User: The target is tyrosine-protein kinase receptor UFO-like, from Pogona vitticeps: MNDAPLEFAETNEIEVPMGDKEWVTTSELILPSVRIRDVGSYKCKTVAKGNEIFSDDTYLQLEGVYFQKHPESLSASLDKSAKLSCSFRARPIVEPAEISWMRNGAPLELAENNQSQVALDEKEWVTTSELIISSVDYTDVGHYKCVATAEGSKIFSNDAYLGLRG
The starting design is a 71-residue minibinder: MKFYKLPPDPKYGSDPRIIAMLIRKEVDGEIKAFLILRYIDENGNVKTLSEQEVPLEVVDNVESLEIIIEN

Reply: All structures here, and all gains, losses and neutral effects, are computational estimates rather than measurements.

User: In the first trial, does binding get worse or better with the binder changes I18->Y, M21->T and L65->T?

Reply: Worse, most likely. In the starting design, I18 pairs its backbone with target L29 and rests against L31 and Y42. M21 touches target T26, while L65 lies against target T25 through S27 and T46. The variant has no reliably predicted pose. Added bulk at 18 or polarity at 21 and 65 could be responsible, but their effects cannot be separated. The starting design remains the parent sequence for further changes.

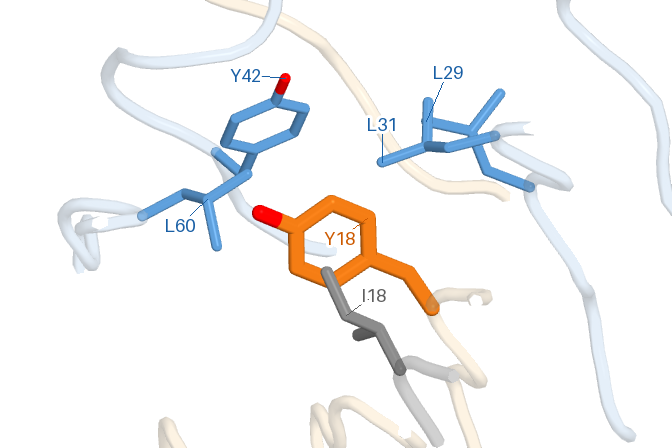
I18->Y near target L29, L31 and Y42, with the old side chain gray, the new one orange and target residues blue. Throughout, dashed lines are the polar contacts of just the one model drawn; the description keeps to bonds found in a majority of the models.

User: Is it correct to say that I68->V outperforms the parent sequence?

Reply: No, predicted performance is on par. Valine keeps the backbone hydrogen bond and packing with target K43 but no longer reaches F54, and the pose shifts. That extra reach seems dispensable here. The parent sequence keeps I68.

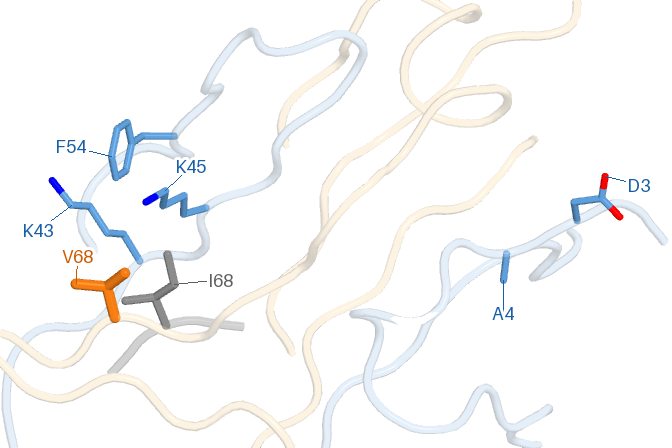
I68->V beside target K43, K45 and F54.

User: Imagine a version that differs only by K5->M, L37->Y and L49->H. How would its affinity compare?

Reply: Its predicted affinity is lower. In the parent sequence, K5 has no consistent contact, L37 sits on target Y42, K43 and C44, and L49 touches target T58. The variant's placement is uncertain. More polar rings may fit poorly where the leucines pack, though no change is tested alone.

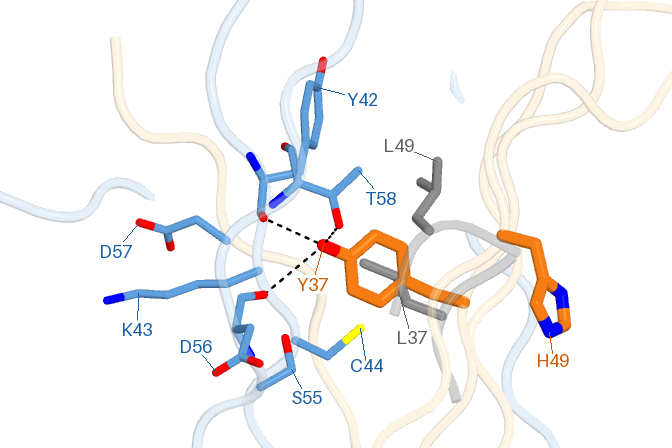
L37->Y and L49->H near target Y42, K43, C44 and T58.

User: In the computational model, do A20->R and E70->G tighten or loosen the complex?

Reply: They loosen the modelled complex greatly, leaving no dependable pose. A20 pairs with the backbone of target S27 and tucks against C44, where arginine may not fit. E70 pairs with target S41 and forms a salt bridge with K43, though it also lies near the like-charged D57. Glycine cannot make that bridge and tends to destabilize strands. Either change could contribute.

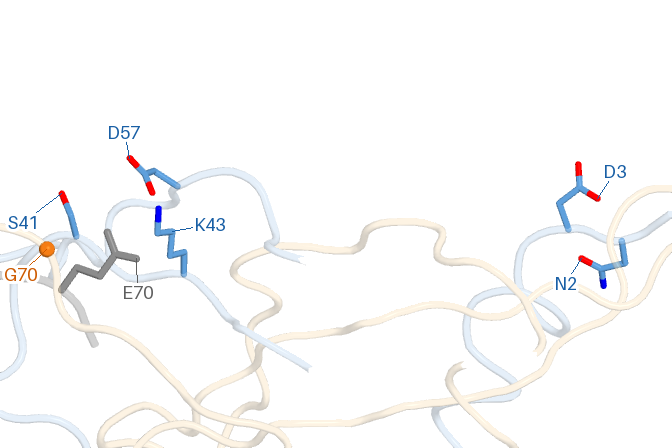
E70->G near target S41, K43 and D57.

User: Does binding get worse or better with A20->D, L22->A and L65->M?

Reply: Much worse, most likely, and the binder cannot be placed with confidence. L22 and L65 both pack against target T46 in the parent sequence; alanine shortens one side chain and methionine lengthens the other. Aspartate puts a charge where A20 meets target C44. Both charged replacements at 20 accompany large losses, suggesting a preference for a small nonpolar residue, but neither is isolated.

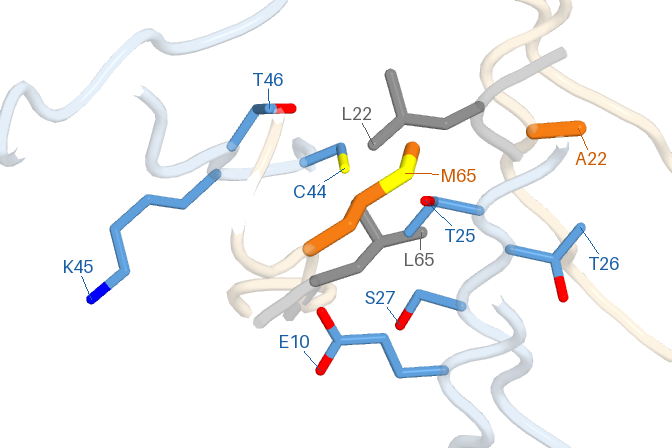
L65->M and L22->A near target T25, S27 and T46.

User: Does the variant with Q52->E and S64->D outperform the parent sequence?

Reply: No, it is predicted to underperform, with no trustworthy pose. Q52 hydrogen-bonds to the backbone of target F54, and glutamate lacks the amide group needed to donate such a bond. S64 bonds through its backbone to target T46 and V47, and aspartate generally suits strands poorly. Both explanations are plausible, but unconfirmed.

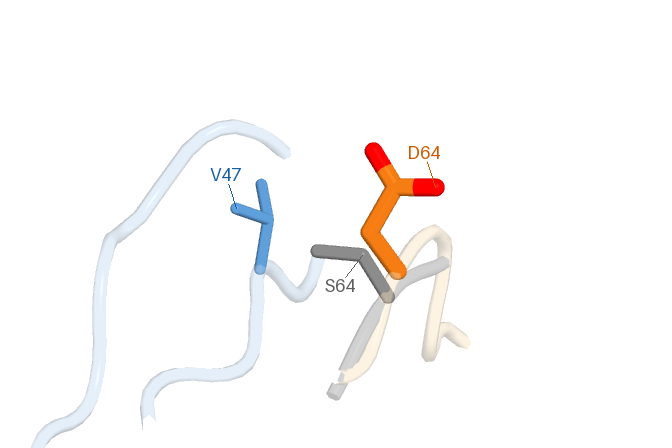
S64->D beside target V47.

User: How would affinity compare with only P16->L and L65->V?

Reply: Predicted affinity is higher. L16 keeps proline's backbone bond to target L31 and its packing on L31 and V34, and also reaches L60, extending a hydrophobic patch. V65 retains only target T25 among leucine's contacts, although valine generally suits strands well. The pose shifts, bringing binder residues 9 to 11 against target E63. The credit cannot be divided, and both changes enter the parent sequence.

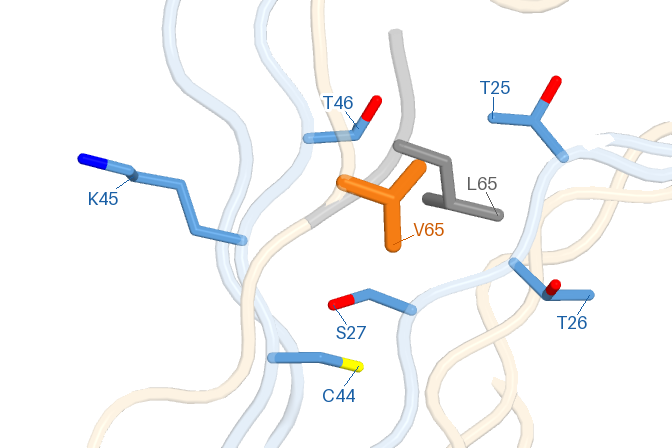
L65->V near target T25, S27, C44 and T46.

User: Do P8->I, L22->F and V58->K tighten or loosen the complex?

Reply: They tighten the modelled complex. P8 has no lasting contact, whereas I8 touches target V34 and forms a backbone bond with target E63, possibly helped by the backbone NH that proline lacks. L22, in the current parent sequence, only pairs with target T25; the broader F22 also covers W23, T25 and T46. Position 58 trades target A48 for I53. Binder M1 and K2 also engage target Y59. All three changes carry forward, with their separate contributions unknown.

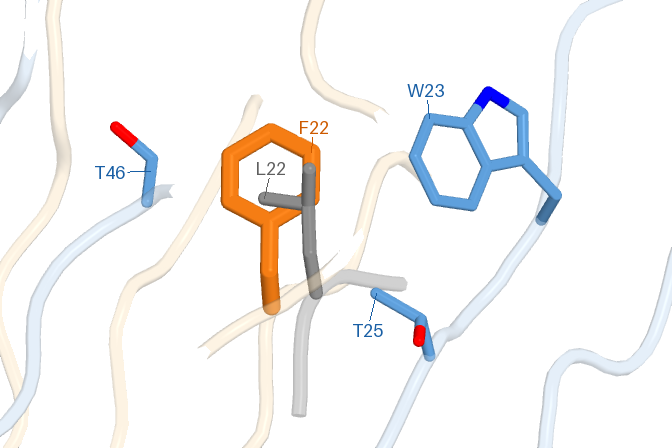
L22->F beside target W23, T25 and T46.

User: Does binding get worse or better with R17->Y and V65->T?

Reply: Much worse, most likely. Y17 still touches target I30 but loses arginine's salt bridge with target E28. V65 now packs against target T25, T26, S27 and C44; threonine exchanges all that for a hydrogen bond to T46. Both variants containing T65 fare badly, hinting that this site prefers a nonpolar side chain, though the lost salt bridge could matter as much.

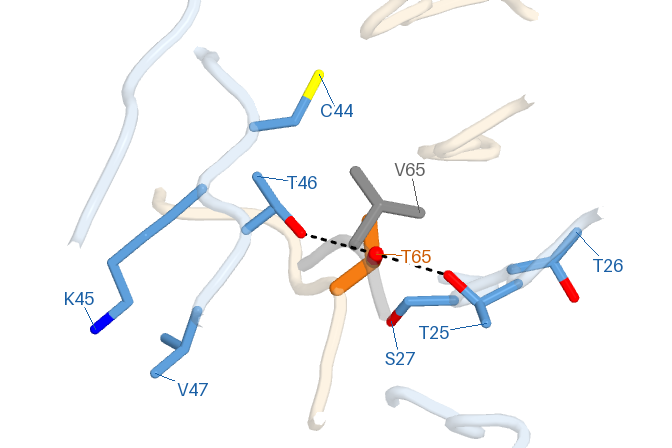
V65->T near target T25, S27, C44 and T46.

User: Is it correct that F3->W outperforms the parent sequence?

Reply: No, it underperforms in the prediction. F3, in the binder's first strand, nestles among target Y59, H70, S157 and N158. Tryptophan keeps the first two and adds Q61, but loses S157 and N158, while binder Y4 leaves target L60. Phenylalanine's smaller, wholly nonpolar ring appears to fit better.

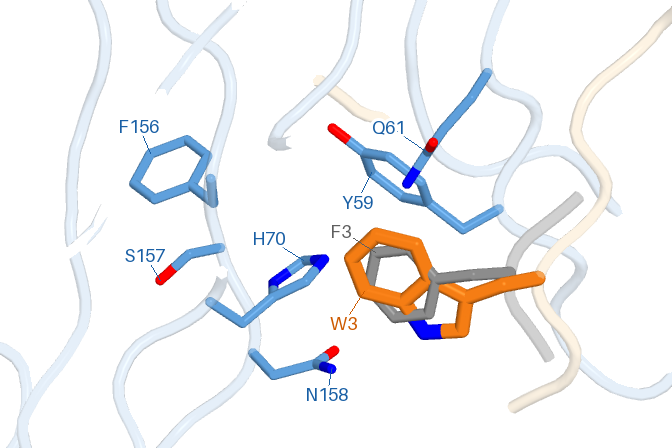
F3->W near target Y59, Q61, H70, S157 and N158.

User: Imagine changing only S14->D. How would affinity compare?

Reply: It is expected to be higher. This loop residue keeps its backbone bond with target V34 and adds one with S33. Nearby packing rearranges, with binder L16 moving from target V34 to Y42. The aspartate side chain has no evident target partner, so it may help by shaping the loop. D14 joins the parent sequence.

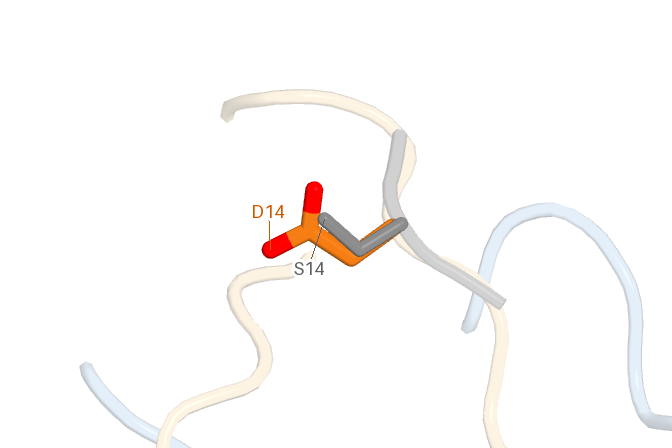
S14->D, with no target residue close enough to be drawn.

User: In the model, do F3->Y, I8->F and K11->N tighten or loosen the complex?

Reply: They loosen the predicted complex considerably. Y3 holds only target Y59, giving up H70, S157 and N158. F8 touches target P92 but loses isoleucine's packing on L62 and backbone bond with E63. N11 leaves target R91 and just grazes K123. Binder K5 also loses its salt bridge with target E63. This whole segment seems to sit less well, with no single change identifiable as the cause.

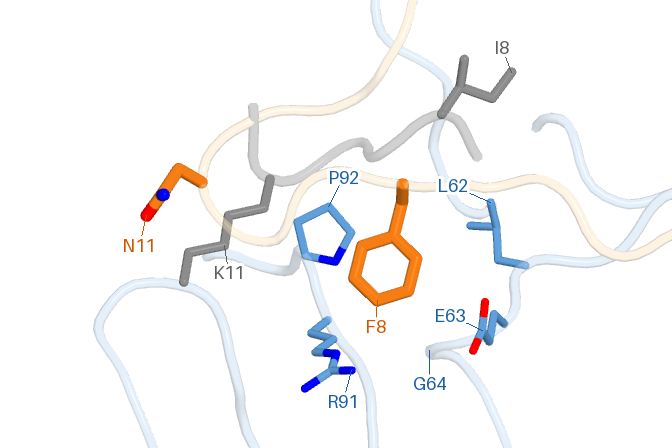
I8->F and K11->N near target L62, E63, R91 and P92.

User: Does binding get worse or better with E66->S?

Reply: Much worse, most likely. E66 pairs with the backbone of target K45, lies along its side chain and forms a salt bridge with it. Of these, serine keeps only the backbone bond, and new contacts with target E7 and A9 apparently do not compensate. Since this change stands alone, it is good evidence that a long, acidic side chain suits the position.

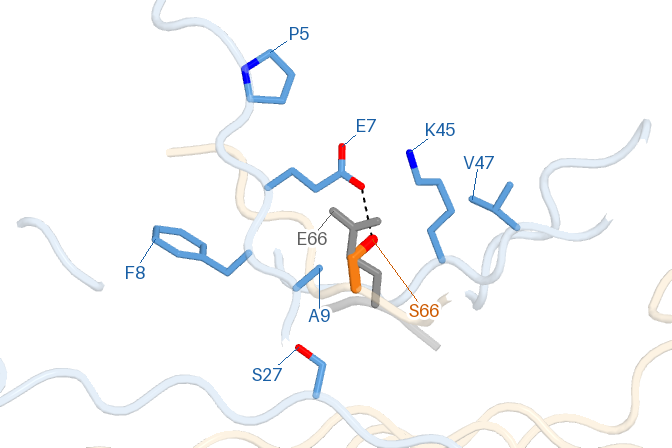
E66->S near target E7, A9 and K45.

User: Does E63->D in the binder outperform the parent sequence?

Reply: No, the two are predicted to be on par. Aspartate loses glutamate's backbone bond with target V47 and only brushes T25. New contacts from binder E57 and V59 to target K49 and A48 may offset that, suggesting some tolerance at this end of the strand. The parent sequence keeps E63.

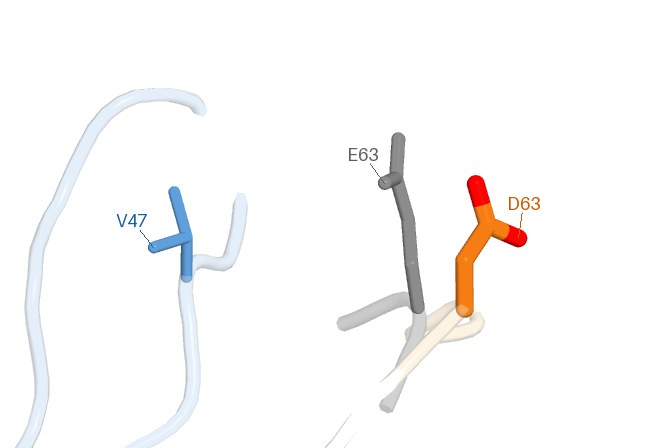
E63->D beside target V47.

User: How would affinity compare with I8->F, N61->M and E66->V?

Reply: Predicted affinity is far lower. F8 has no stable contact, giving up target L62 and E63. M61 packs on target K49, which asparagine only skims. V66 keeps the backbone bond and packing with target K45 and adds V47, but cannot form the salt bridge. Binder M1 also detaches. The result fits a need for charge at 66, although F8 could contribute too.

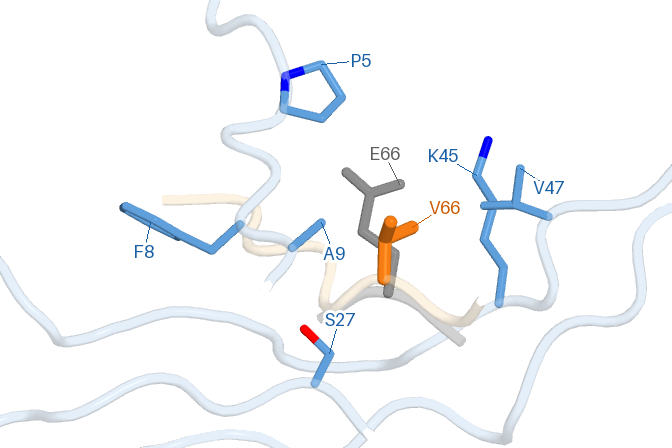
E66->V near target K45 and V47.

User: Do P10->L, E26->S and I31->V tighten or loosen the complex?

Reply: They loosen it in the model. P10 sits among target V34, L62, V65 and P92. Leucine keeps only V34 of these, adding L60 and backbone bonds with target Q61 and E63, while binder M1 loses its contacts. S26 exchanges a backbone bond and a like-charge encounter with target E22 for a hydrogen bond to D20. V31 loses target K21. The binder's N-terminal segment appears to slip along the target, which may outweigh the new bonds, but the cause is not isolated.

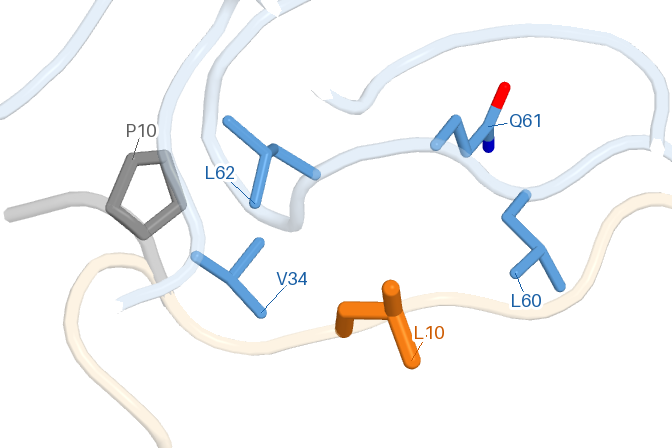
P10->L near target V34, L60, Q61 and L62, with the old binder laid onto the new pose.

User: Which design is best overall, and what does this target want from a binder?

Reply: The best carries P8->I, S14->D, P16->L, L22->F, V58->K and L65->V. It is predicted to bind far better than the start, with a confidently modelled interface. Its sequence is: MKFYKLPIDPKYGDDLRIIAMFIRKEVDGEIKAFLILRYIDENGNVKTLSEQEVPLEKVDNVESVEIIIEN

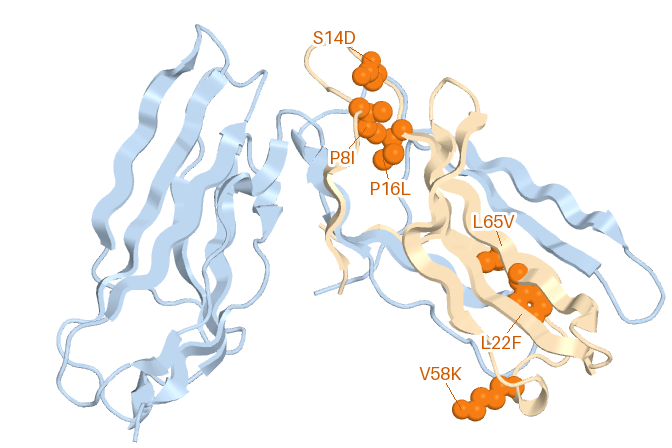
The final complex, with the target pale blue, the binder pale orange and side chains that differ from the start as orange spheres.

The predictions favor backbone pairing along three stretches: binder 16 to 24 with target L31 back to W23, binder 63 to 70 with target V47 back to S41, and binder 2 to 8 with target Y59 to E63.

Single changes give the clearest guidance: glutamate at 66 opposite target K45, phenylalanine at 3 against target Y59 and H70, and aspartate in the loop at 14. Valine at 68 and aspartate at 63 are tolerated without a predicted gain.

Grouped changes suggest, less firmly, nonpolar packing from binder I8, P10, L16, I18, L37 and L49, an aromatic ring at 22, and compact nonpolar residues at 20 and 65 facing target C44. They are also consistent with keeping binder R17 and E70 opposite target E28 and K43.

The predictions disfavor removing the charge at 66 or enlarging the ring at 3. More tentatively, they argue against charge at 20, threonine at 65 and phenylalanine at 8.